Researcher: A tryptophan on a helix, with leucines and a methionine nearby, marks this site on a polyketide cyclase/dehydrase from Ustilaginaceae. The binder is a nanobody, numbered sequentially along its chain, not by an antibody scheme.

The target sequence is: MSNPSHPPSRVIETTIHISAPLPTIRSILLDFQSYPTWSRFIASITPPSSSTELSIGTPLTVTLNPPGGSTMALTPHVVHLDDKGFGWQGHLANVTGLLDGKHLFLLEEEEEEEGGEGGTIFRHREEFGGVLYTPLMSWLGMGSRTKDGFEVFGEALKKRAEEVAGKQLS

The starting nanobody is: QVQLQESGGGLVQPGGSLRLSCAASGSISSIDFIGWYRQPPGKQREWVATIFNNGFTYYADSVKGRFAISRDNAKNTVYLQMNDLKPEDTAVYYCNAFKNFSMSWGQGTQVTVSS

This is the structural model for those sequences.
């Protein structure tokens, strides 16, 4: 239907600085079994088998708790996985072209600054497509609720990662 | 939460018409949007049409101009009027309601377009 080679930006993104090494944060992001102990917005991520390693194309079952909304389940598949991040591609109602979302968890090391060890920038990003983007994200307010959820997730991740990195501080 | 029941499917010749109904157990005025989807034999489910609570409608390109989605709030029912039916419209048709990030599916109704 649409033929967008480069549509206007339909992206929701938040960033947060985390005082922890990138590998520490990445390991927390990929430790799906522990999500219920620290993450409310993304309540669970369940891969299909405990014996199957995560790879591009792996289907996931994801449960979200959007702020102000009902618990929502998705069945996306992994489309990004490297040493600096991970992400999945989801489709509302499992139907391509309706509302499509590429959900990205991206990490970038900061240069060390005086008096500090540096840290990591976490970018929580979703790139949207589909014919219902405007009515869902704007008219129904799903966009602002998604951004709020990303901010809540980022703060929870920060707290968890800094605790893990600095366990002798407690 | 919302229970949905489709009806109105059947066998029809090419060029014919059918009207599908999607009856909801609760008030459809409180549902954010209701849509029709279809799953052709051996293929993945695809979107057909959506009607929002504010009355705006959206259609897939393959049905635009032939299908019309509408609703009757008093009967808590959404309709899909299908005109000029073609063999490629053969599928199980499902309705779906979306309310506050939660989706509910009906059981489906078969539409077969064959001479």
């Amino acid at each position: 239907m649409s033929n967008p080679s480069h549509p206007p930006s339909r992206v929701i993104e938040t960033t947060i600085h985390i005082s922890a090494p990138l590998p520490t944060i990445r390991s927390i992001l990929l430790d799906f079994q522990s999500y219920p102990t620290w993450s409310r917005f993304i309540a669970s991520i369940t891969p299909p088998s405990s014996s199957t390693e995560l790879s591009i194309g792996t289907p996931l079952t994801v449960t979200l708790n959007p702020p102000g909304g009902s618990t929502m389940a998705l069945t996306p598949h992994v489309v990004h996985l490297d040493d600096k991040g991970f992400g999945w591609q989801g489709h509302l109602a499992n139907v391509t072209g309706l509302l499509d979302g590429k959900h990205l968890f991206l990490l970038e090391e900061e240069e060390e600054e005086e008096g500090g060890e540096g840290g990591t920038i976490f970018r929580h990003r979703e790139e949207f497509g589909g014919v219902l983007y405007t009515p869902l994200m704007s008219w129904l307010g799903m966009g602002s609720r998604t951004k709020d959820g990303f901010e809540v997730f980022g703060e929870a991740l920060k707290k968890r990662a800094e605790e893990v990195a600095g366990k002798q501080l407690s | 939460q919302v229970q949905l029941q489709e009806s109105g499917g059947g066998l029809v010749q090419p060029g014919g018409s059918l009207r599908l109904s999607c009856a909801a157990s609760g008030s459809i005025s409180s549902i954010d949007f209701i849509g029709w989807y279809r799953q052709p034999p051996g293929k993945q489910r695809e979107w057909v049409a959506t009607i929002f609570n504010n009355g705006f409608t959206y259609y897939a390109d393959s049905v635009k101009g032939r299908f019309a989605i509408s609703r009757d709030n008093a009967k808590n029912t959404v309709y899909l009027q299908m005109n000029d039916l073609k063999p490629e419209d053969t599928a199980v048709y499902y309705c779906n309601a979306f309310k506050n990030f939660s989706m509910s599916w009906g059981q489906g109704t078969q539409v077969t377009v064959s001479s």

How do they fit together?

Modeller: Every structure here, and every verdict on whether an edit helps, harms or preserves binding, is computed rather than measured. The binder's CDR1 and CDR2 loops cover the target's helical P135, L136, W139 and L140. Its framework residues Y37, W47 and W105 meet a target loop carrying A93, V95 and L98, while CDR3 reaches target P66, G69, S70, M72, M142 and R145.

Researcher: Call the best design so far the parent. Is the N100L variant better, worse or the same for binding?

Modeller: About the same, by prediction, so the parent stays. In CDR3, N100 lies against target G69 and hydrogen-bonds to S70 and R145. Leucine keeps only the backbone-to-backbone bond with S70, which suggests the asparagine side chain adds little net benefit.

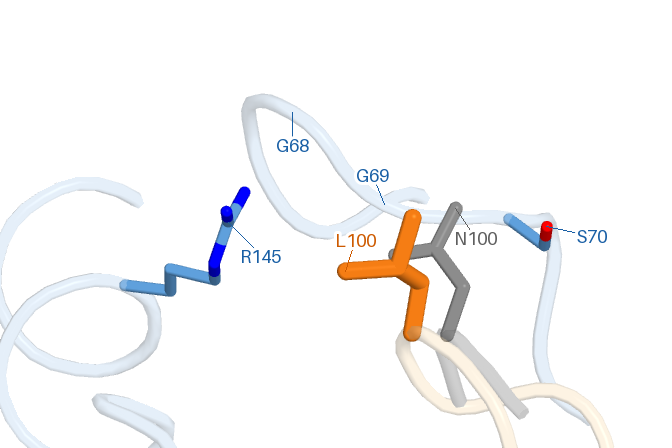
N100L beside target G68, G69, S70 and R145, with the old side chain gray, the new one orange and target residues blue. Here and below, any dashes link polar atoms that lie close in one sampled model; only those that persist from model to model count as bonds in the text.

Researcher: Is F98V a stronger or weaker binder than the parent?

Modeller: Neither, it is modelled about on par and is not kept. F98 in CDR3 rests against target M142, while the smaller valine finds no lasting contact. In this parent, the ring seems dispensable.

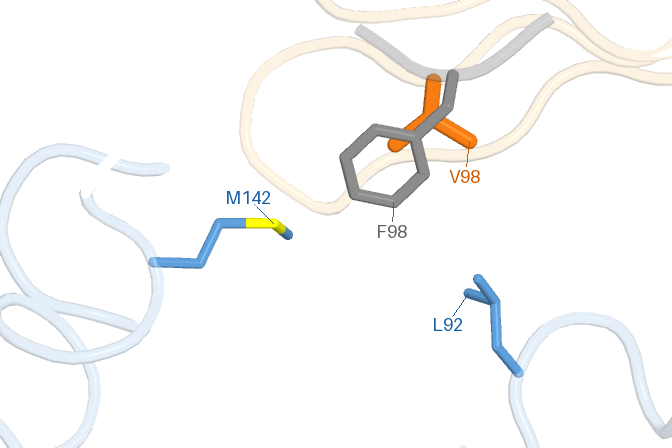
F98V with target L92 and M142.

Researcher: Hypothetically, would D32R make binding worse or better?

Modeller: Far worse, the prediction says. D32 in CDR1 sits against target L140, and with arginine the binder cannot be placed reliably. A longer, oppositely charged side chain may fit poorly there, but there are no dependable contacts to show why.

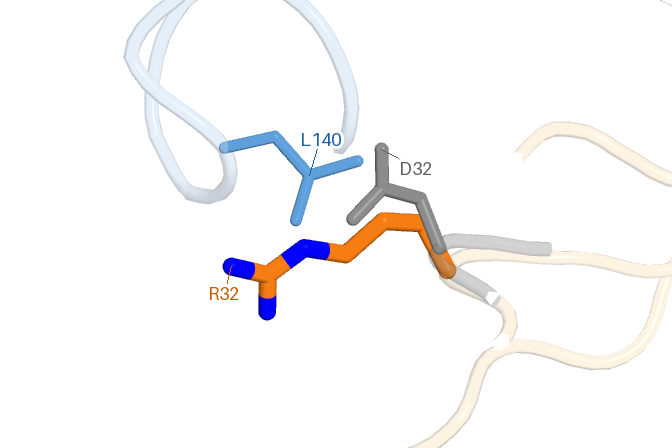
D32R with target L140.

Researcher: Is N54L neutral as far as binding goes?

Modeller: No, it is predicted to be detrimental. N54 in CDR2 only grazes target W139, and leucine makes no consistent contact. So small a loss hardly explains the result. Asparagine often suits tight turns, so loop shape may matter.

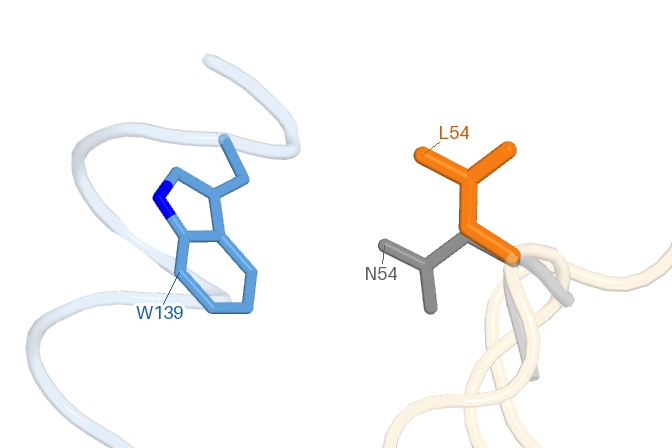
N54L with target W139.

Researcher: Does F56I/M103Q weaken or strengthen the association?

Modeller: It strengthens it in the model, and becomes the parent. In CDR2, isoleucine lies against target W139 as phenylalanine does. In CDR3, glutamine only brushes target L92 and A93, where methionine packs. Binder F98 gains target L92, while binder N100 loses some hydrogen bonding to S70. The edits come together, so neither can take the credit alone.

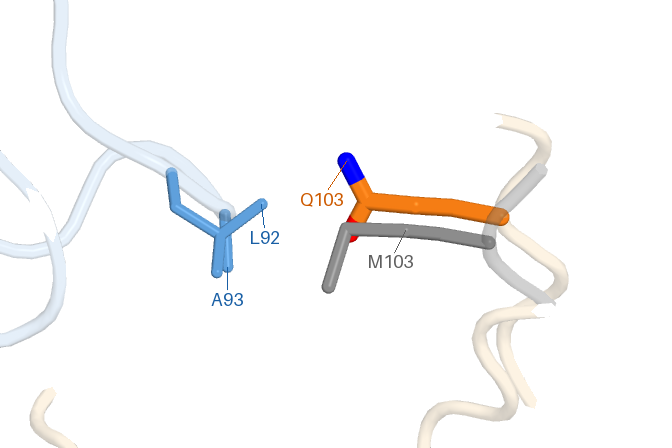
M103Q with target L92 and A93.

Researcher: Does F98L push affinity up or down from this parent?

Modeller: Predicted affinity goes sharply down. F98 now contacts target L92 and M142, whereas leucine just skims M142, and binder F33 loses target L140. Since valine is tolerated in the starting design, size alone is no explanation. The ring may matter more alongside F56I/M103Q.

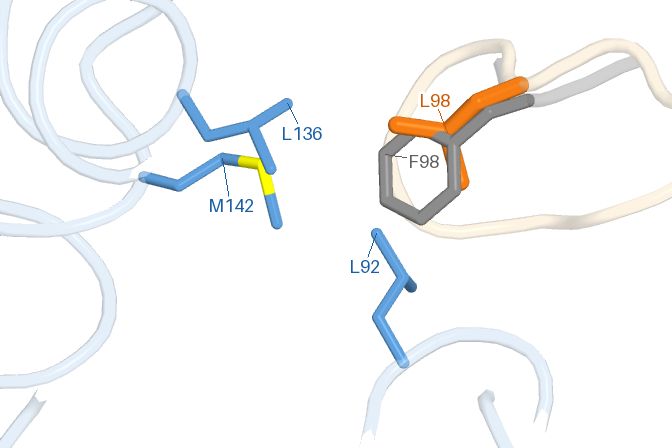
F98L with target L92, L136 and M142.

Researcher: Is F101Y better than the parent, worse or the same?

Modeller: Better, as computed, and it is carried forward. This CDR3 ring keeps target P66, M72, M142 and R145 and adds G69, while neighbouring binder N100 recovers its lost hydrogen bonding to S70. Tyrosine preserves the aromatic face and adds a hydroxyl, which plausibly suits a site mixing methionines with backbone and arginine.

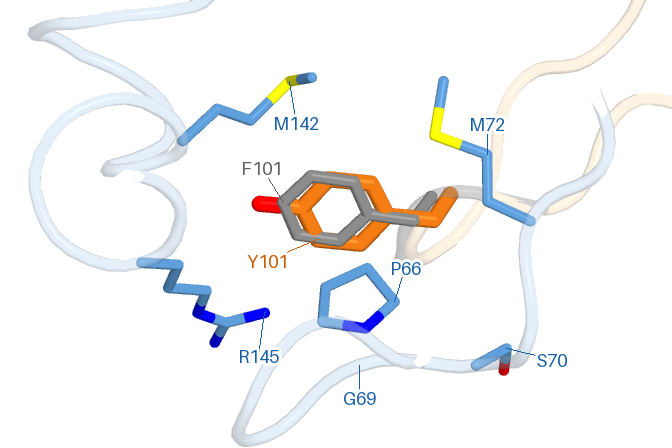
F101Y with target P66, G69, S70, M72, M142 and R145.

Researcher: Does the Y58F variant bind more strongly or more weakly?

Modeller: Neither, it is expected to roughly match the parent, so tyrosine stays. Both rings at this CDR2 position lie against target L132 and P135, and phenylalanine also reaches W139. The hydroxyl appears unimportant.

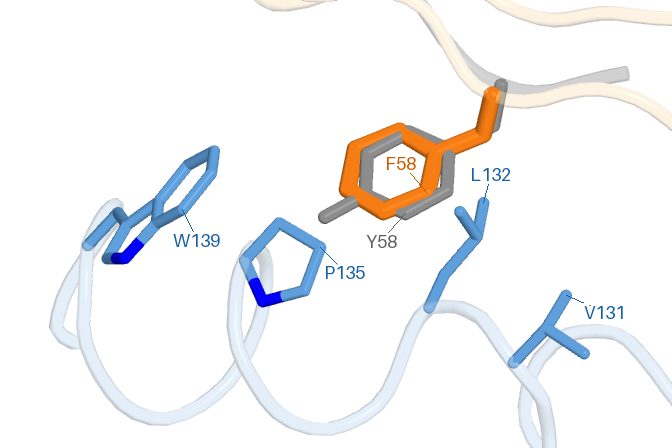
Y58F with target V131, L132, P135 and W139.

Researcher: Would I56K make the binder worse or better?

Modeller: Worse, in the prediction. Lysine still meets target W139, so the contacts alone do not explain it. Phenylalanine and isoleucine are both nonpolar, and partly shielding a charge from water here may carry a cost.

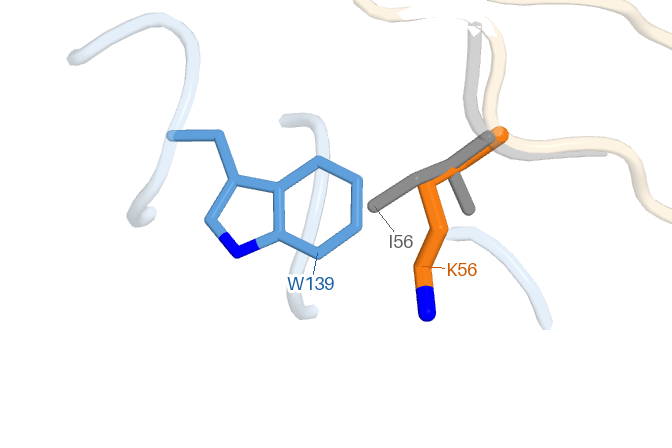
I56K with target W139.

Researcher: Is Q103N a neutral edit?

Modeller: No, computed binding suffers. Both amides make only glancing contact with target L92 and A93, but other contacts shift. Binder Y58 gains target W139, while binder Y37 loses A93, and N100 loses G69 and its backbone-to-backbone bond with S70. The shorter side chain may change how CDR3 sits.

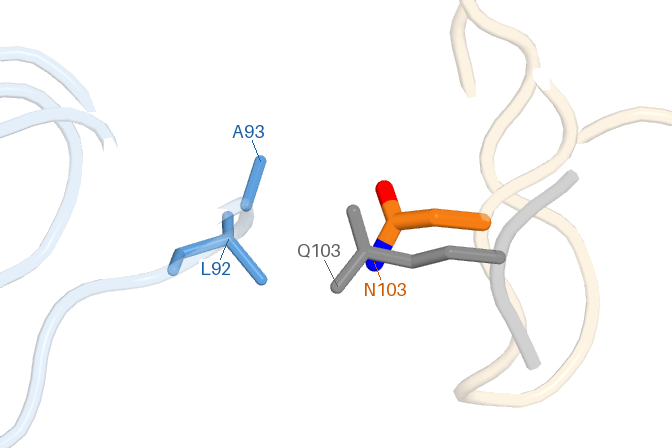
Q103N with target L92 and A93.

Researcher: Does T50I weaken or strengthen the association?

Modeller: It is predicted to strengthen it, and joins the parent. T50 in CDR2 scarcely reaches target L132, whereas isoleucine settles against L98. Binder F33 gains target L132, and framework R45 and W47 gain V95, though binder F33 and F52 leave L140 and N100 loses a hydrogen bond to S70. Trading a hydroxyl for more hydrocarbon probably suits this leucine-rich surface.

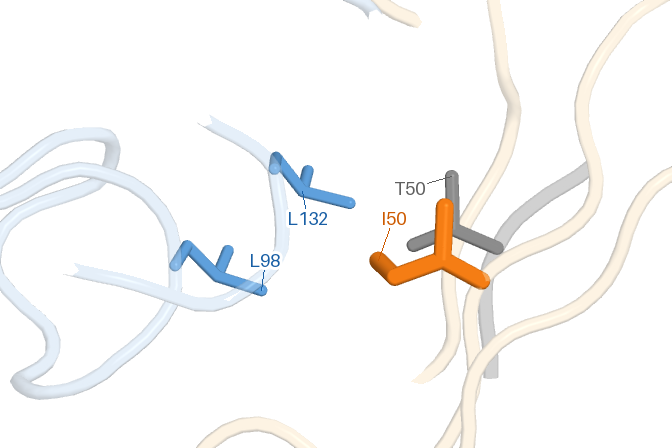
T50I with target L98 and L132.

Researcher: I'd welcome your opinion on whether S102M moves affinity up or down.

Modeller: Neither direction, it seems from the model, so serine stays. S102 in CDR3 grazes target S70, and methionine makes fuller contact. Covering a small polar residue probably offers little hydrophobic reward.

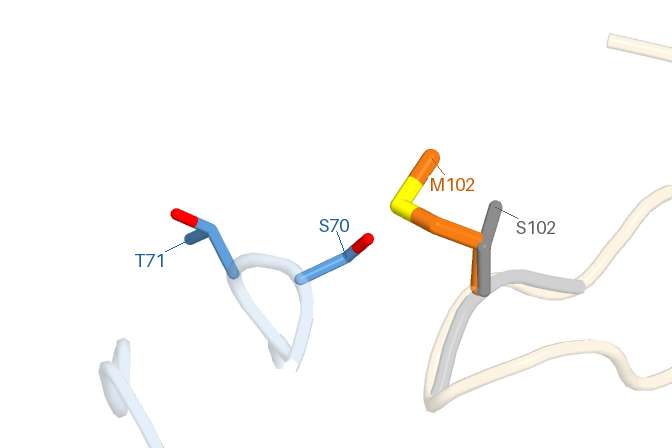
S102M with target S70 and T71.

Researcher: How does Y58W compare with the parent: better, worse or the same?

Modeller: Far worse, by prediction. Tryptophan retains tyrosine's contacts with target V131, L132 and P135. Elsewhere, however, binder Y37, I50 and F52 lose target A93, L98 and L136 respectively. The larger ring may keep its own partners while unseating the surrounding surface.

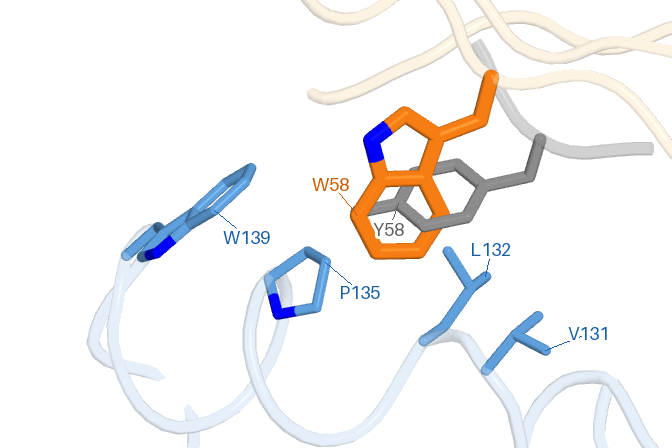
Y58W with target V131, L132, P135 and W139.

Researcher: Is Y58D a stronger or weaker binder?

Modeller: Much weaker, as modelled. Aspartate gives up target L132 and P135 and hardly reaches V131, and binder Y37, I50 and F52 lose the same contacts as with tryptophan. A short, charged side chain is probably a poor match for this nonpolar patch.

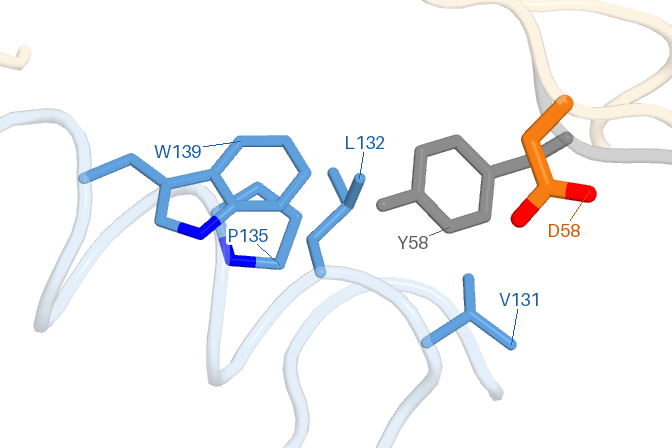
Y58D with target V131, L132, P135 and W139.

Researcher: Would binding be worse or better with F52V?

Modeller: Worse is the prediction. F52 in CDR2 spans target L132, P135 and L136, while valine only brushes P135. Binder N54 gains target W139, but that apparently cannot replace the ring's broad hydrophobic cover.

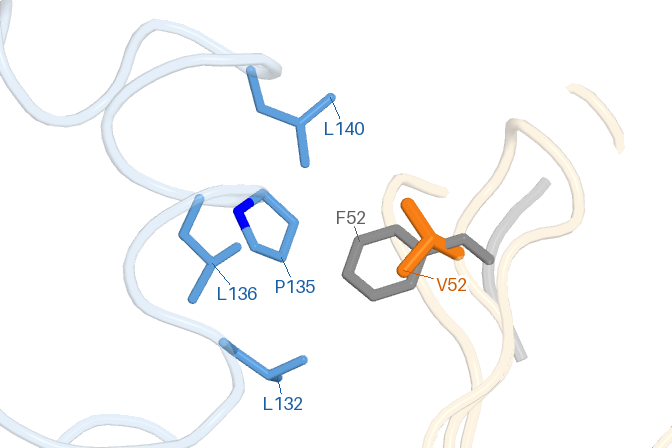
F52V with target L132, P135, L136 and L140.

Researcher: Is Y58L/Q103N neutral for binding?

Modeller: No, it is computed to be detrimental. Leucine keeps target V131 but loses L132 and P135, and position 103 still only skims target L92 and A93. Binder Y37, I50 and F52 again lose A93, L98 and L136. That resembles Y58W and Y58D, but Q103N is unfavorable alone in an earlier parent, so the blame cannot be divided.

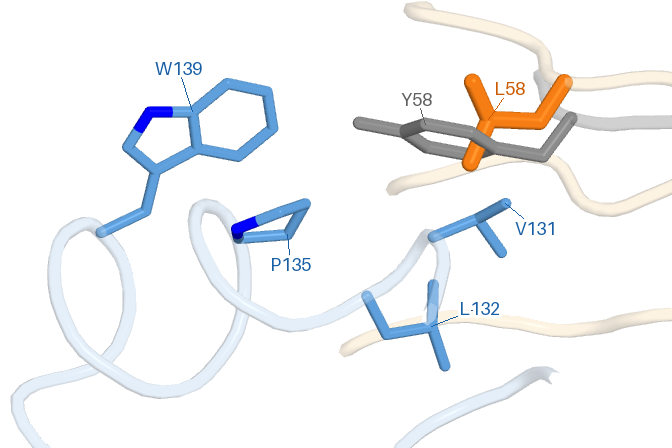
Y58L with target V131, L132, P135 and W139.

Researcher: Does F98W weaken or strengthen the association?

Modeller: It does neither in the model, and phenylalanine stays. Both rings contact target L92 and M142, so this position seems to have room for a larger aromatic without rewarding it.

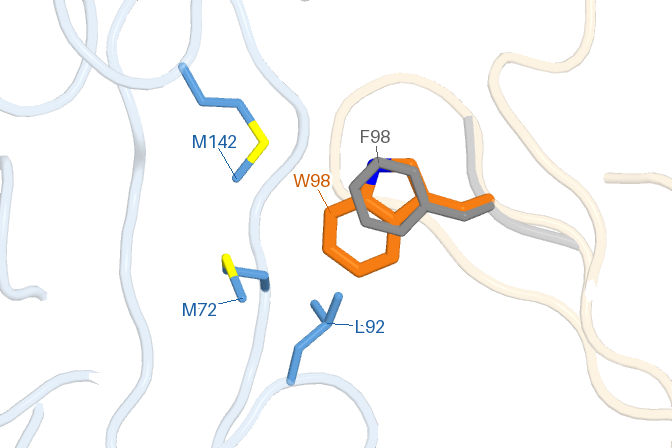
F98W with target M72, L92 and M142.

Researcher: Would you expect F33L/Y101L to push affinity up or down?

Modeller: Down, as predicted. In CDR1, F33 lies against target L132 and L136, which leucine scarcely reaches. L101 keeps target P66, M72 and M142 but loses G69 and R145. Binder W47 also loses target V95, and N100 its hydrogen bond to R145. Both leucines cover less than the rings they replace, and either edit could be responsible.

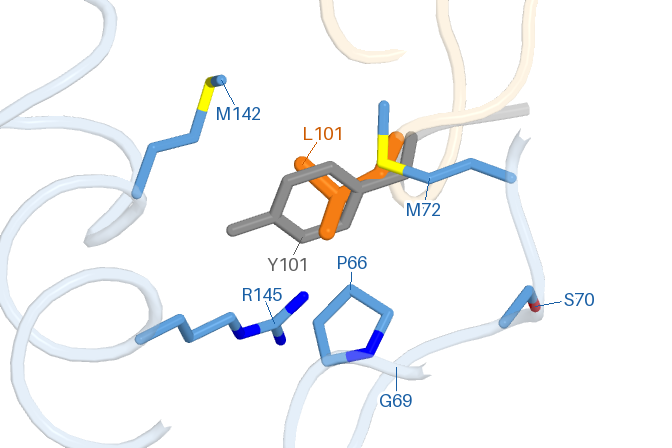
Y101L with target P66, G69, S70, M72, M142 and R145.

Researcher: Which design comes out best overall?

Modeller: The one carrying T50I/F56I/F101Y/M103Q. It is predicted to bind far better than the start, with a confidently modelled interface.

Its sequence is: QVQLQESGGGLVQPGGSLRLSCAASGSISSIDFIGWYRQPPGKQREWVAIIFNNGITYYADSVKGRFAISRDNAKNTVYLQMNDLKPEDTAVYYCNAFKNYSQSWGQGTQVTVSS

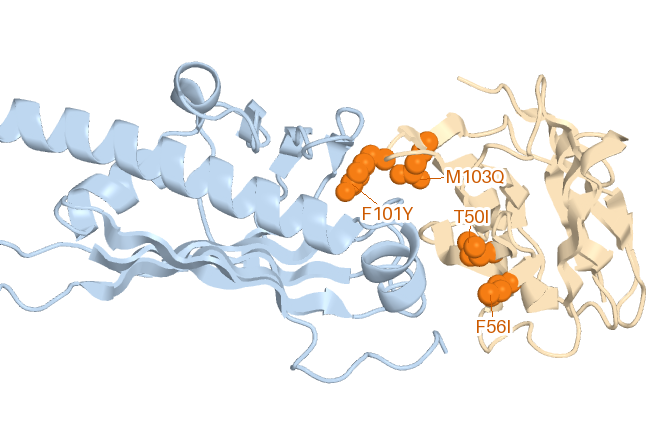
The whole final complex, with the target pale blue, the binder pale orange and the side chains that differ from the start as orange spheres.

Researcher: What does this target want from a binder?

Modeller: The predictions favor a broad hydrophobic face with well-fitted rings. Binder F52 covers target L132, P135 and L136, with F33 sharing those leucines. Position 58, against target V131, L132 and P135, does best with tyrosine or phenylalanine. Isoleucine at 50 reaches target L98, beside framework Y37 and W47, and isoleucine at 56 suits target W139.

In CDR3, they favor tyrosine at 101, among target P66, G69, M72, M142 and R145. In the improved designs, position 98 does best with phenylalanine or tryptophan against target L92 and M142. Position 100 bonds to target S70 through its backbone with either asparagine or leucine, and glutamine at 103 fares better than asparagine.

They disfavor arginine at 32, leucine at 54, lysine at 56, valine at 52, leucine at 98, and tryptophan or aspartate at 58. An extra contact, as at 102, need not improve predicted binding, and an edit that keeps its own contacts can still cost those around it.